The starting design was a nanobody of 124 residues, a single antibody domain that usually meets its target through three loops, CDR1, CDR2 and CDR3. Its target was a helix-turn-helix DNA-binding domain protein from Actinomycetes. The model could not settle on how this first design sat against the target, so no contact could be assigned to it with confidence. Every structure and every effect described here was computed by a structural model; none has been measured. Residues are numbered sequentially along each chain as shown, not by an antibody scheme.

Target sequence: MPTTAEDLRPFLGPAWDQLTPDQRDRVAEENDRIHARYADPDQEDEHQAALNAAVEYLLGEVTIDDAGASYAAARREAARLLVPARQIAAMASADGMPDAQAARRSGVDRMTLLKDLGKR

Starting nanobody sequence: QVQLVESGGGLVQAGGSLRLSCAASERTLRIYAMGWFRQAPGKEREFVAAITRTGKITDYADSVKGRFTISRDNNKNTISLQMNSLKPEDTAVYYCAASKYYFVSGTEELYDHWGQGTQVTVSS

Modelled complex:
Amino acid sequence: MPTTAEDLRPFLGPAWDQLTPDQRDRVAEENDRIHARYADPDQEDEHQAALNAAVEYLLGEVTIDDAGASYAAARREAARLLVPARQIAAMASADGMPDAQAARRSGVDRMTLLKDLGKR
Amino acid sequence: QVQLVESGGGLVQAGGSLRLSCAASERTLRIYAMGWFRQAPGKEREFVAAITRTGKITDYADSVKGRFTISRDNNKNTISLQMNSLKPEDTAVYYCAASKYYFVSGTEELYDHWGQGTQVTVSS
């Protein structure tokens, strides 16, 4: 059954008064889409993060440019950290760790590790 | 794992001011709504102030409204509580807490992570 705006009132708290009736209905519509997208019990954190983001967007707290900048910064940090992970995975493999284990434990893509080791 | 650490507590005369800070050691706080709670000896822990992840929405217990200000600096990964016009009844251990929910205000059960607390003592 579809979520109603009133179903979300306890979650929204003080934000309820800042949202228009149409915006409250929009959060309810988005909750249904978010639930379908993150239906696995292990995805509860993703569900909540997406619903929080929907509220933030409607309230003008986070623009698409704000969200994009935050994501881009996180991607750059991940790329920077990949450098030492690749180095250590390659060294662990050279020291006798099976390549699959080195990739799994470091989080480095297995093809990337094989290329670093010259095995392709 | 989020480990919250409060600082800035101490002894202050009535009418004075203190600024409490809360920081995390290994995780960014910018994904959490944050709150401050306090517990005086022999009393139940009580809500003091709360702030959303972005800092746009705040709430305060009636007993501190107008005297205390919660704020956050997501670039420094800190949450603060500015306490002005302190009274002896403000004497308590102050805890910061973090929630994954958008805004939970004083609903203590919805805060996922808690600090160890910092003592504030207000003398006459």

The first variant carried three mutations, K56R and I57T in CDR2 and K100P in CDR3. What the old residues touched was unknown, since the baseline had no reliable placement. Honestly, the triple mutant looked like a step backward in the predictions, and the baseline was kept. The variant had no reliable placement either, so its contacts could not explain the loss, nor could the blame be divided among the three.

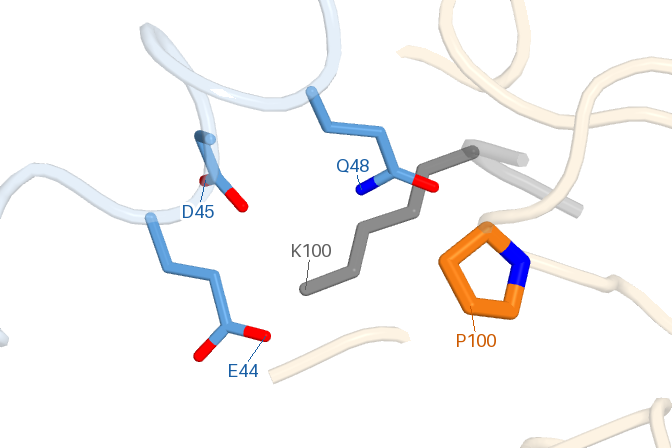
Close-up of the K100P mutation, with the old side chain in gray, the new one in orange and the target's Glu44, Asp45 and Gln48 in blue. In every panel, a dashed line is a polar contact in that particular model; the text follows the consensus of the predictions, so the two can differ.

Y101F, in CDR3, removed only the hydroxyl group of a tyrosine whose contacts were likewise unresolved. If we introduced Y101F, what we saw was steady predicted binding, and the baseline stayed. Phe101 kept the aromatic ring, which may be why so little changed, though the pose remained too uncertain to show it.

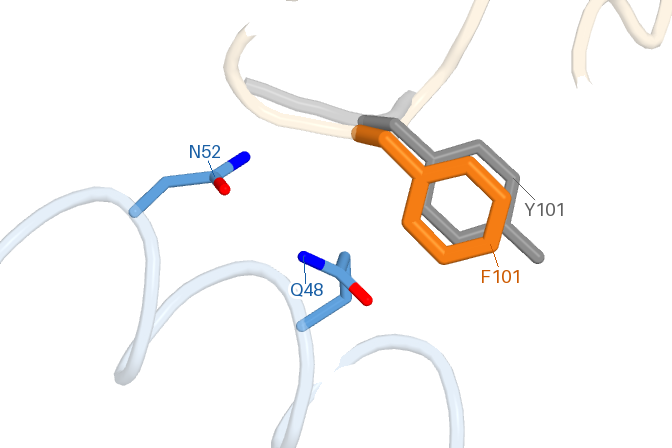
Close-up of the Y101F mutation beside the target's Gln48 and Asn52.

I57Y replaced an aliphatic side chain in CDR2 with a larger aromatic one; the contacts of Ile57 were unknown. Predicted binding affinity following I57Y turned out far higher, and this variant became the baseline. Tyr57 now packed against the target's Gln18 and Leu59. Its broad ring probably offered more surface to these two residues than a small side chain could.

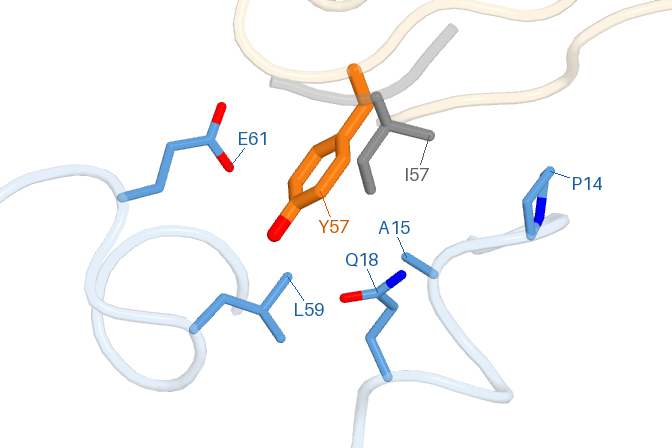
Close-up of the I57Y mutation, with the target's Pro14, Ala15, Gln18, Leu59 and Glu61.

R30N exchanged a long, charged CDR1 side chain for a short, polar one. Arg30 had made no lasting contact with the target. The target was predicted to associate with the variant about as readily as with the baseline, which was retained. Asn30 made no lasting contact either, which fits the lack of effect.

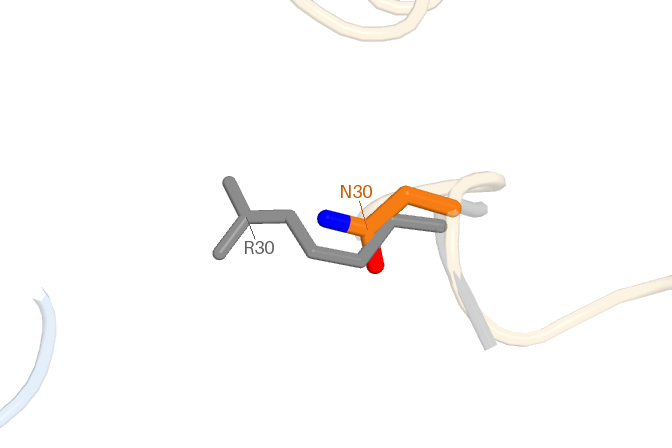
Close-up of the R30N mutation, with no target residue near enough to be drawn.

Y101N returned to CDR3, where Tyr101 of the new baseline lay against the target's Phe11 and Gln48. Honestly, the Y101N mutant looked like a large step backward in the model, and it was not carried forward. The reliable placement was lost. Asparagine has no aromatic ring to set against Phe11, a likely reason for the fall.

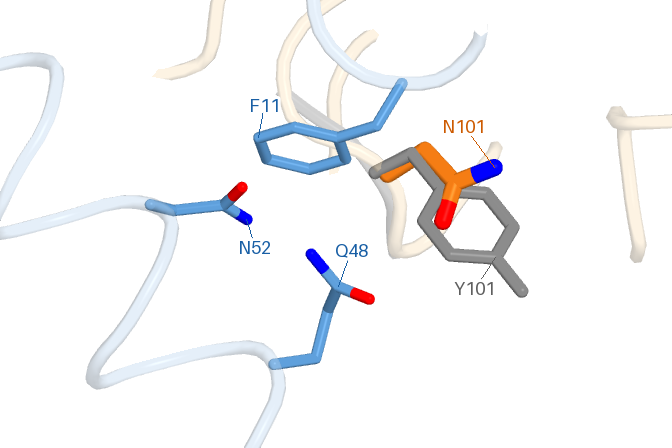
Close-up of the Y101N mutation near the target's Phe11, Gln48 and Asn52.

The next variant combined R53K in CDR2 with F103V and V104T in CDR3. Arg53 had formed a salt bridge with the target's Glu56. Phe103 had paired backbone to backbone with Phe11 and Gly13 while its ring lay on Pro14, and Val104 had only grazed Pro10 and Phe11. If we introduced these three together, what we saw was much looser predicted binding, so the baseline stood. No reliable pose remained. Valine offers less surface than phenylalanine, which may have contributed, but the three effects could not be separated.

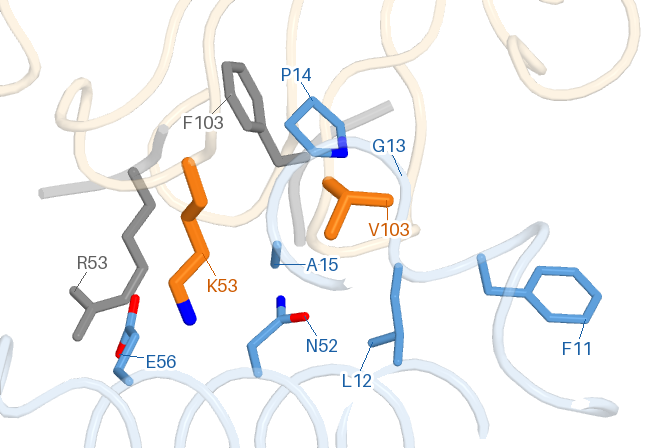
Close-up of the F103V and R53K mutations, with the target's Phe11, Leu12, Gly13, Pro14, Ala15, Asn52 and Glu56.

Y102W altered a heavily engaged CDR3 residue. Tyr102 had packed among the target's Ala15, Val55, Glu56, Leu59 and Glu61, hydrogen-bonded to Glu61 through its side chain, and hydrogen-bonded to Asn52 through its own backbone. Predicted binding affinity following Y102W turned out far lower, and the variant was set aside. The placement became unreliable. Tryptophan is aromatic too, so the ring alone was evidently not enough; its greater bulk may not have suited such crowded surroundings.

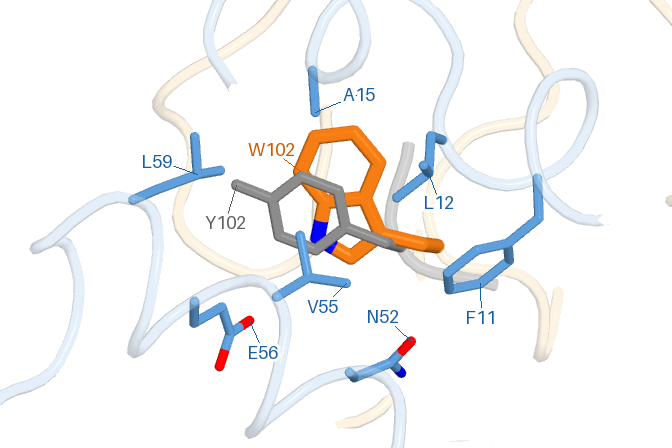
Close-up of the Y102W mutation among the target's Phe11, Leu12, Ala15, Asn52, Val55, Glu56 and Leu59.

Y101P again replaced the tyrosine lying against the target's Phe11 and Gln48. The target was predicted to associate with this variant far less readily than with the baseline, which was kept. As with asparagine, the reliable pose disappeared. Proline also lacks an aromatic ring, so the same inference serves for both.

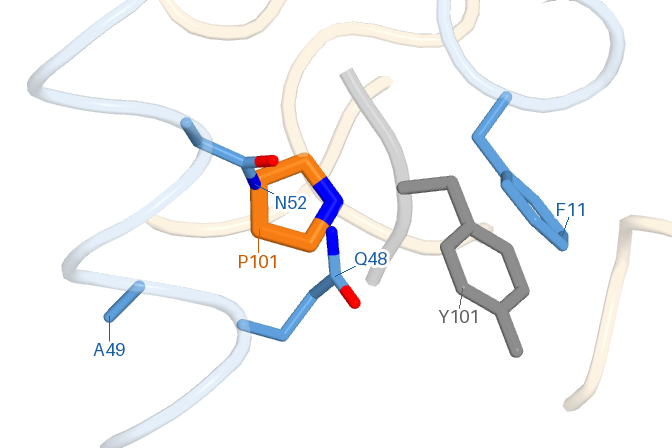
Close-up of the Y101P variant laid onto the earlier design's pose, with the target's Phe11, Gln48, Ala49 and Asn52.

V104P changed the CDR3 residue that lightly touched the target's Pro10 and Phe11. Honestly, the V104P mutant looked like an improvement in the predictions, and it became the baseline. Pro104 made the same slight contacts as valine, while Lys56, elsewhere on the binder, gained a side-chain hydrogen bond to the backbone of Leu59. The direct contacts therefore did not explain the gain; proline's rigidity may have helped to hold the loop in shape.

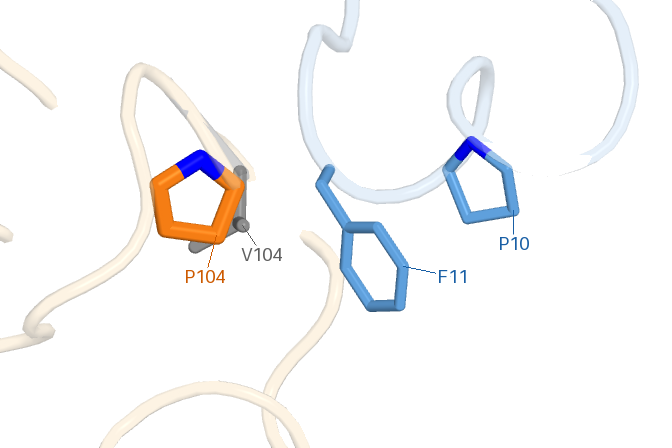
Close-up of the V104P mutation beside the target's Pro10 and Phe11.

T52V replaced a polar CDR2 side chain, in slight contact with the target's Glu61, with a nonpolar one of similar size. If we introduced T52V, what we saw was steady predicted binding, and the baseline remained. Val52 made the same faint contact. Tyr57 gained packing on Glu61 but Lys56 lost its hydrogen bond to Leu59, changes that may have offset one another.

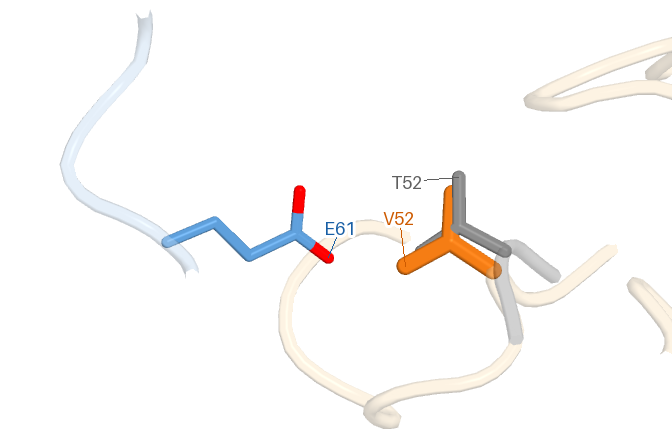
Close-up of the T52V mutation near the target's Glu61.

D112P lay in CDR3, at a residue with no lasting contact to the target. Predicted binding affinity following D112P turned out essentially unchanged, and the baseline was retained. Pro112 touched nothing either. Lys100 of the binder lost a salt bridge with the target's Glu44 and its packing on Gln48, yet no clear penalty followed, and the contacts did not explain why.

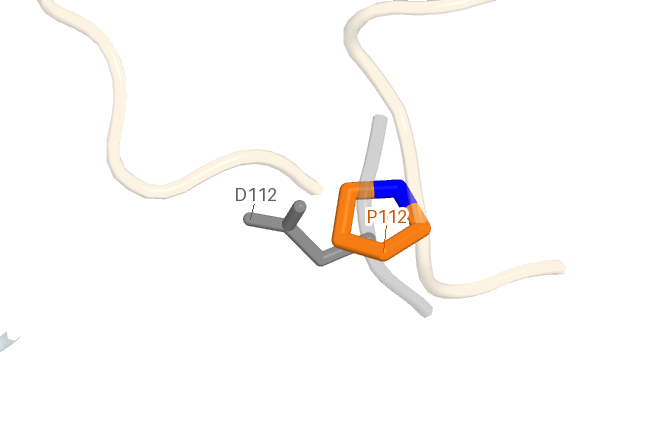
Close-up of the D112P mutation, with no target residue near enough to be drawn.

Another variant joined A33L in CDR1, Y57I in CDR2 and P104V in CDR3. Ala33 had no lasting contact, Tyr57 packed on the target's Gln18 and Leu59, and Pro104 grazed Pro10 and Phe11. The target was predicted to associate with the triple variant far less readily than with the baseline, which stood. Ile57 touched Pro14 instead, Val104 lost its slight contacts, and Leu33 gained none. Thr54 no longer packed on Glu61, Tyr102 no longer packed on Leu59, and Lys56 lost its hydrogen bond. The smaller side chain at 57 probably contributed, in keeping with the earlier gain from tyrosine, but the shares could not be separated.

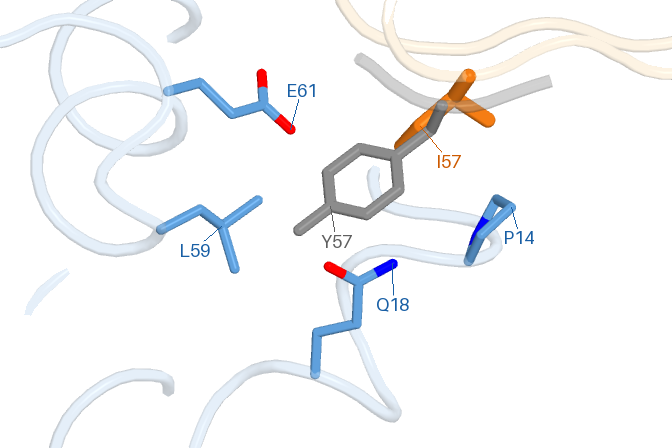
Close-up of the Y57I mutation, with the target's Pro14, Gln18, Leu59 and Glu61.

L29V and R30N in CDR1 were then combined with T52V in CDR2. Leu29 and Arg30 had no lasting contact, and Thr52 only brushed the target's Glu61. Honestly, this triple mutant looked like an improvement in the model, and it became the baseline. Asn30 now hydrogen-bonded to and packed on Asp45, a plausible polar partner. Tyr32 packed on Ala49 and Asn52, and Tyr57 on Glu61, while Tyr102 gave up its packing on Asn52. R30N and T52V had each been neutral alone, on earlier baselines, and L29V was never tested alone, so the credit belongs to the set.

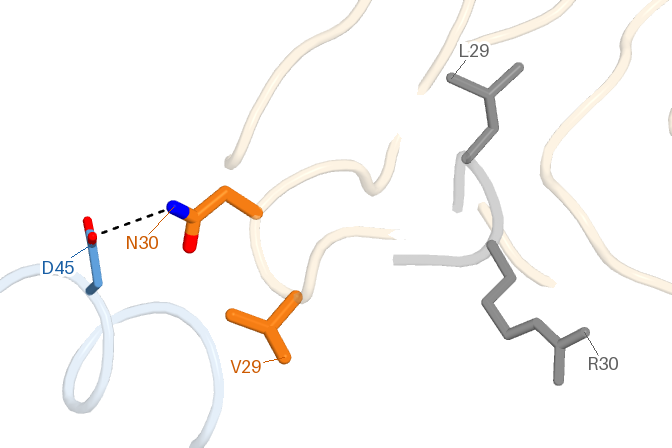
Close-up of the R30N and L29V mutations, with the old binder laid onto the new pose and the target's Asp45 shown.

P104L put a larger, more flexible side chain where Pro104 had lightly touched the target's Pro10 and Phe11. If we introduced P104L, what we saw was much looser predicted binding, and the baseline stayed. Leu104 kept no lasting contact, Phe103 lost its backbone hydrogen bonds to Phe11 and Gly13, and Tyr32 came away from Ala49. Leucine lacks proline's rigidity, which may have left the loop less well held.

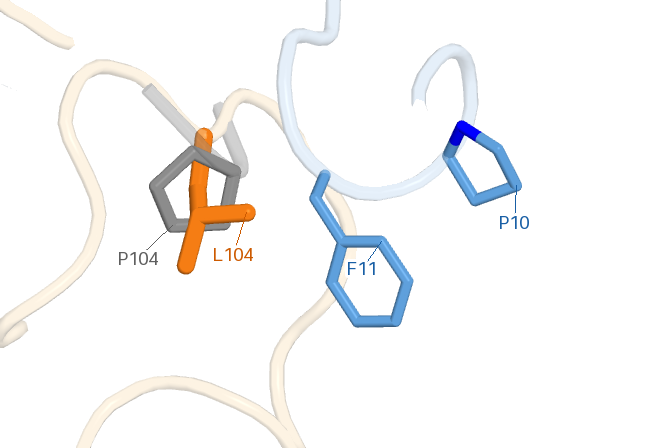
Close-up of the P104L mutation near the target's Pro10 and Phe11.

A further variant brought together Y32D in CDR1, T54Q in CDR2 and S105Y in CDR3. Tyr32 had packed on the target's Ala49 and Asn52, Thr54 had hydrogen-bonded to and packed on Glu61, and Ser105 had packed on Pro14. Predicted binding affinity following these mutations turned out far lower, and the baseline was kept. Asp32 hydrogen-bonded to Asn52 but sat close to Glu56, Gln54 packed on Glu56, Glu61 and Val62, and Tyr105 packed on Gly13 and Pro14. Tyr57 gained Ala15 but lost Glu61, Lys56 lost its bond to Leu59, and Asp59 left Pro14. Repulsion between the like charges of Asp32 and Glu56 may have contributed, but no single mutation could be blamed.

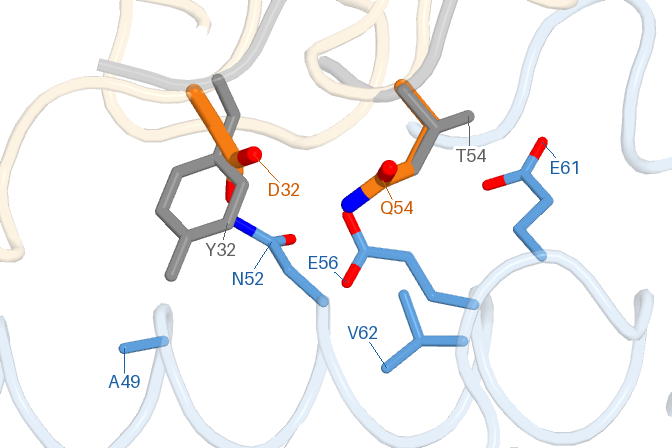
Close-up of the T54Q and Y32D mutations, with the target's Ala49, Asn52, Glu56, Glu61 and Val62.

The best design overall was therefore the L29V, R30N and T52V variant, which also carried I57Y and V104P. It was predicted to bind far better than the starting nanobody, in a pose the model held with confidence.

Best nanobody sequence: QVQLVESGGGLVQAGGSLRLSCAASERTVNIYAMGWFRQAPGKEREFVAAIVRTGKYTDYADSVKGRFTISRDNNKNTISLQMNSLKPEDTAVYYCAASKYYFPSGTEELYDHWGQGTQVTVSS

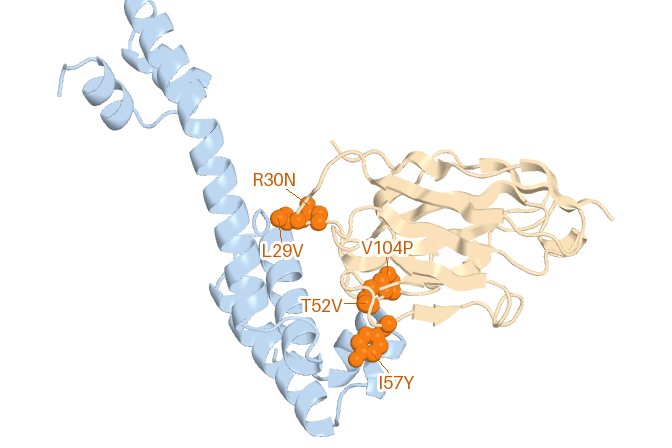
The whole complex, with the target in pale blue, the binder in pale orange and the side chains that differ from the start as orange spheres.

Taken together, the predictions favored a binder that set aromatic side chains against the target's two helical stretches, around Phe11 to Gln18 and Asp45 to Leu59, and polar or positive groups near its acidic residues. Tyr57 was the clearest case, packing on Gln18, Leu59 and Glu61. Position 101 wanted an aromatic ring against Phe11 and Gln48: asparagine and proline both failed there, while phenylalanine was neutral, though tested only before a reliable pose existed. Position 102 favored tyrosine itself over tryptophan. Proline suited position 104 better than valine or leucine, apparently by supporting the loop more than by touching the target.

Other lessons were less certain, because the mutations came in groups. Arg53 paired with Glu56, Lys56 reached the backbone of Leu59, and Phe103 joined backbone bonding to packing on Pro14; all three seem worth keeping. Asn30 appeared useful opposite Asp45, but only in company. The predictions advised against shrinking the central aromatic residues, and gave reason for caution about placing a negative charge near Glu56.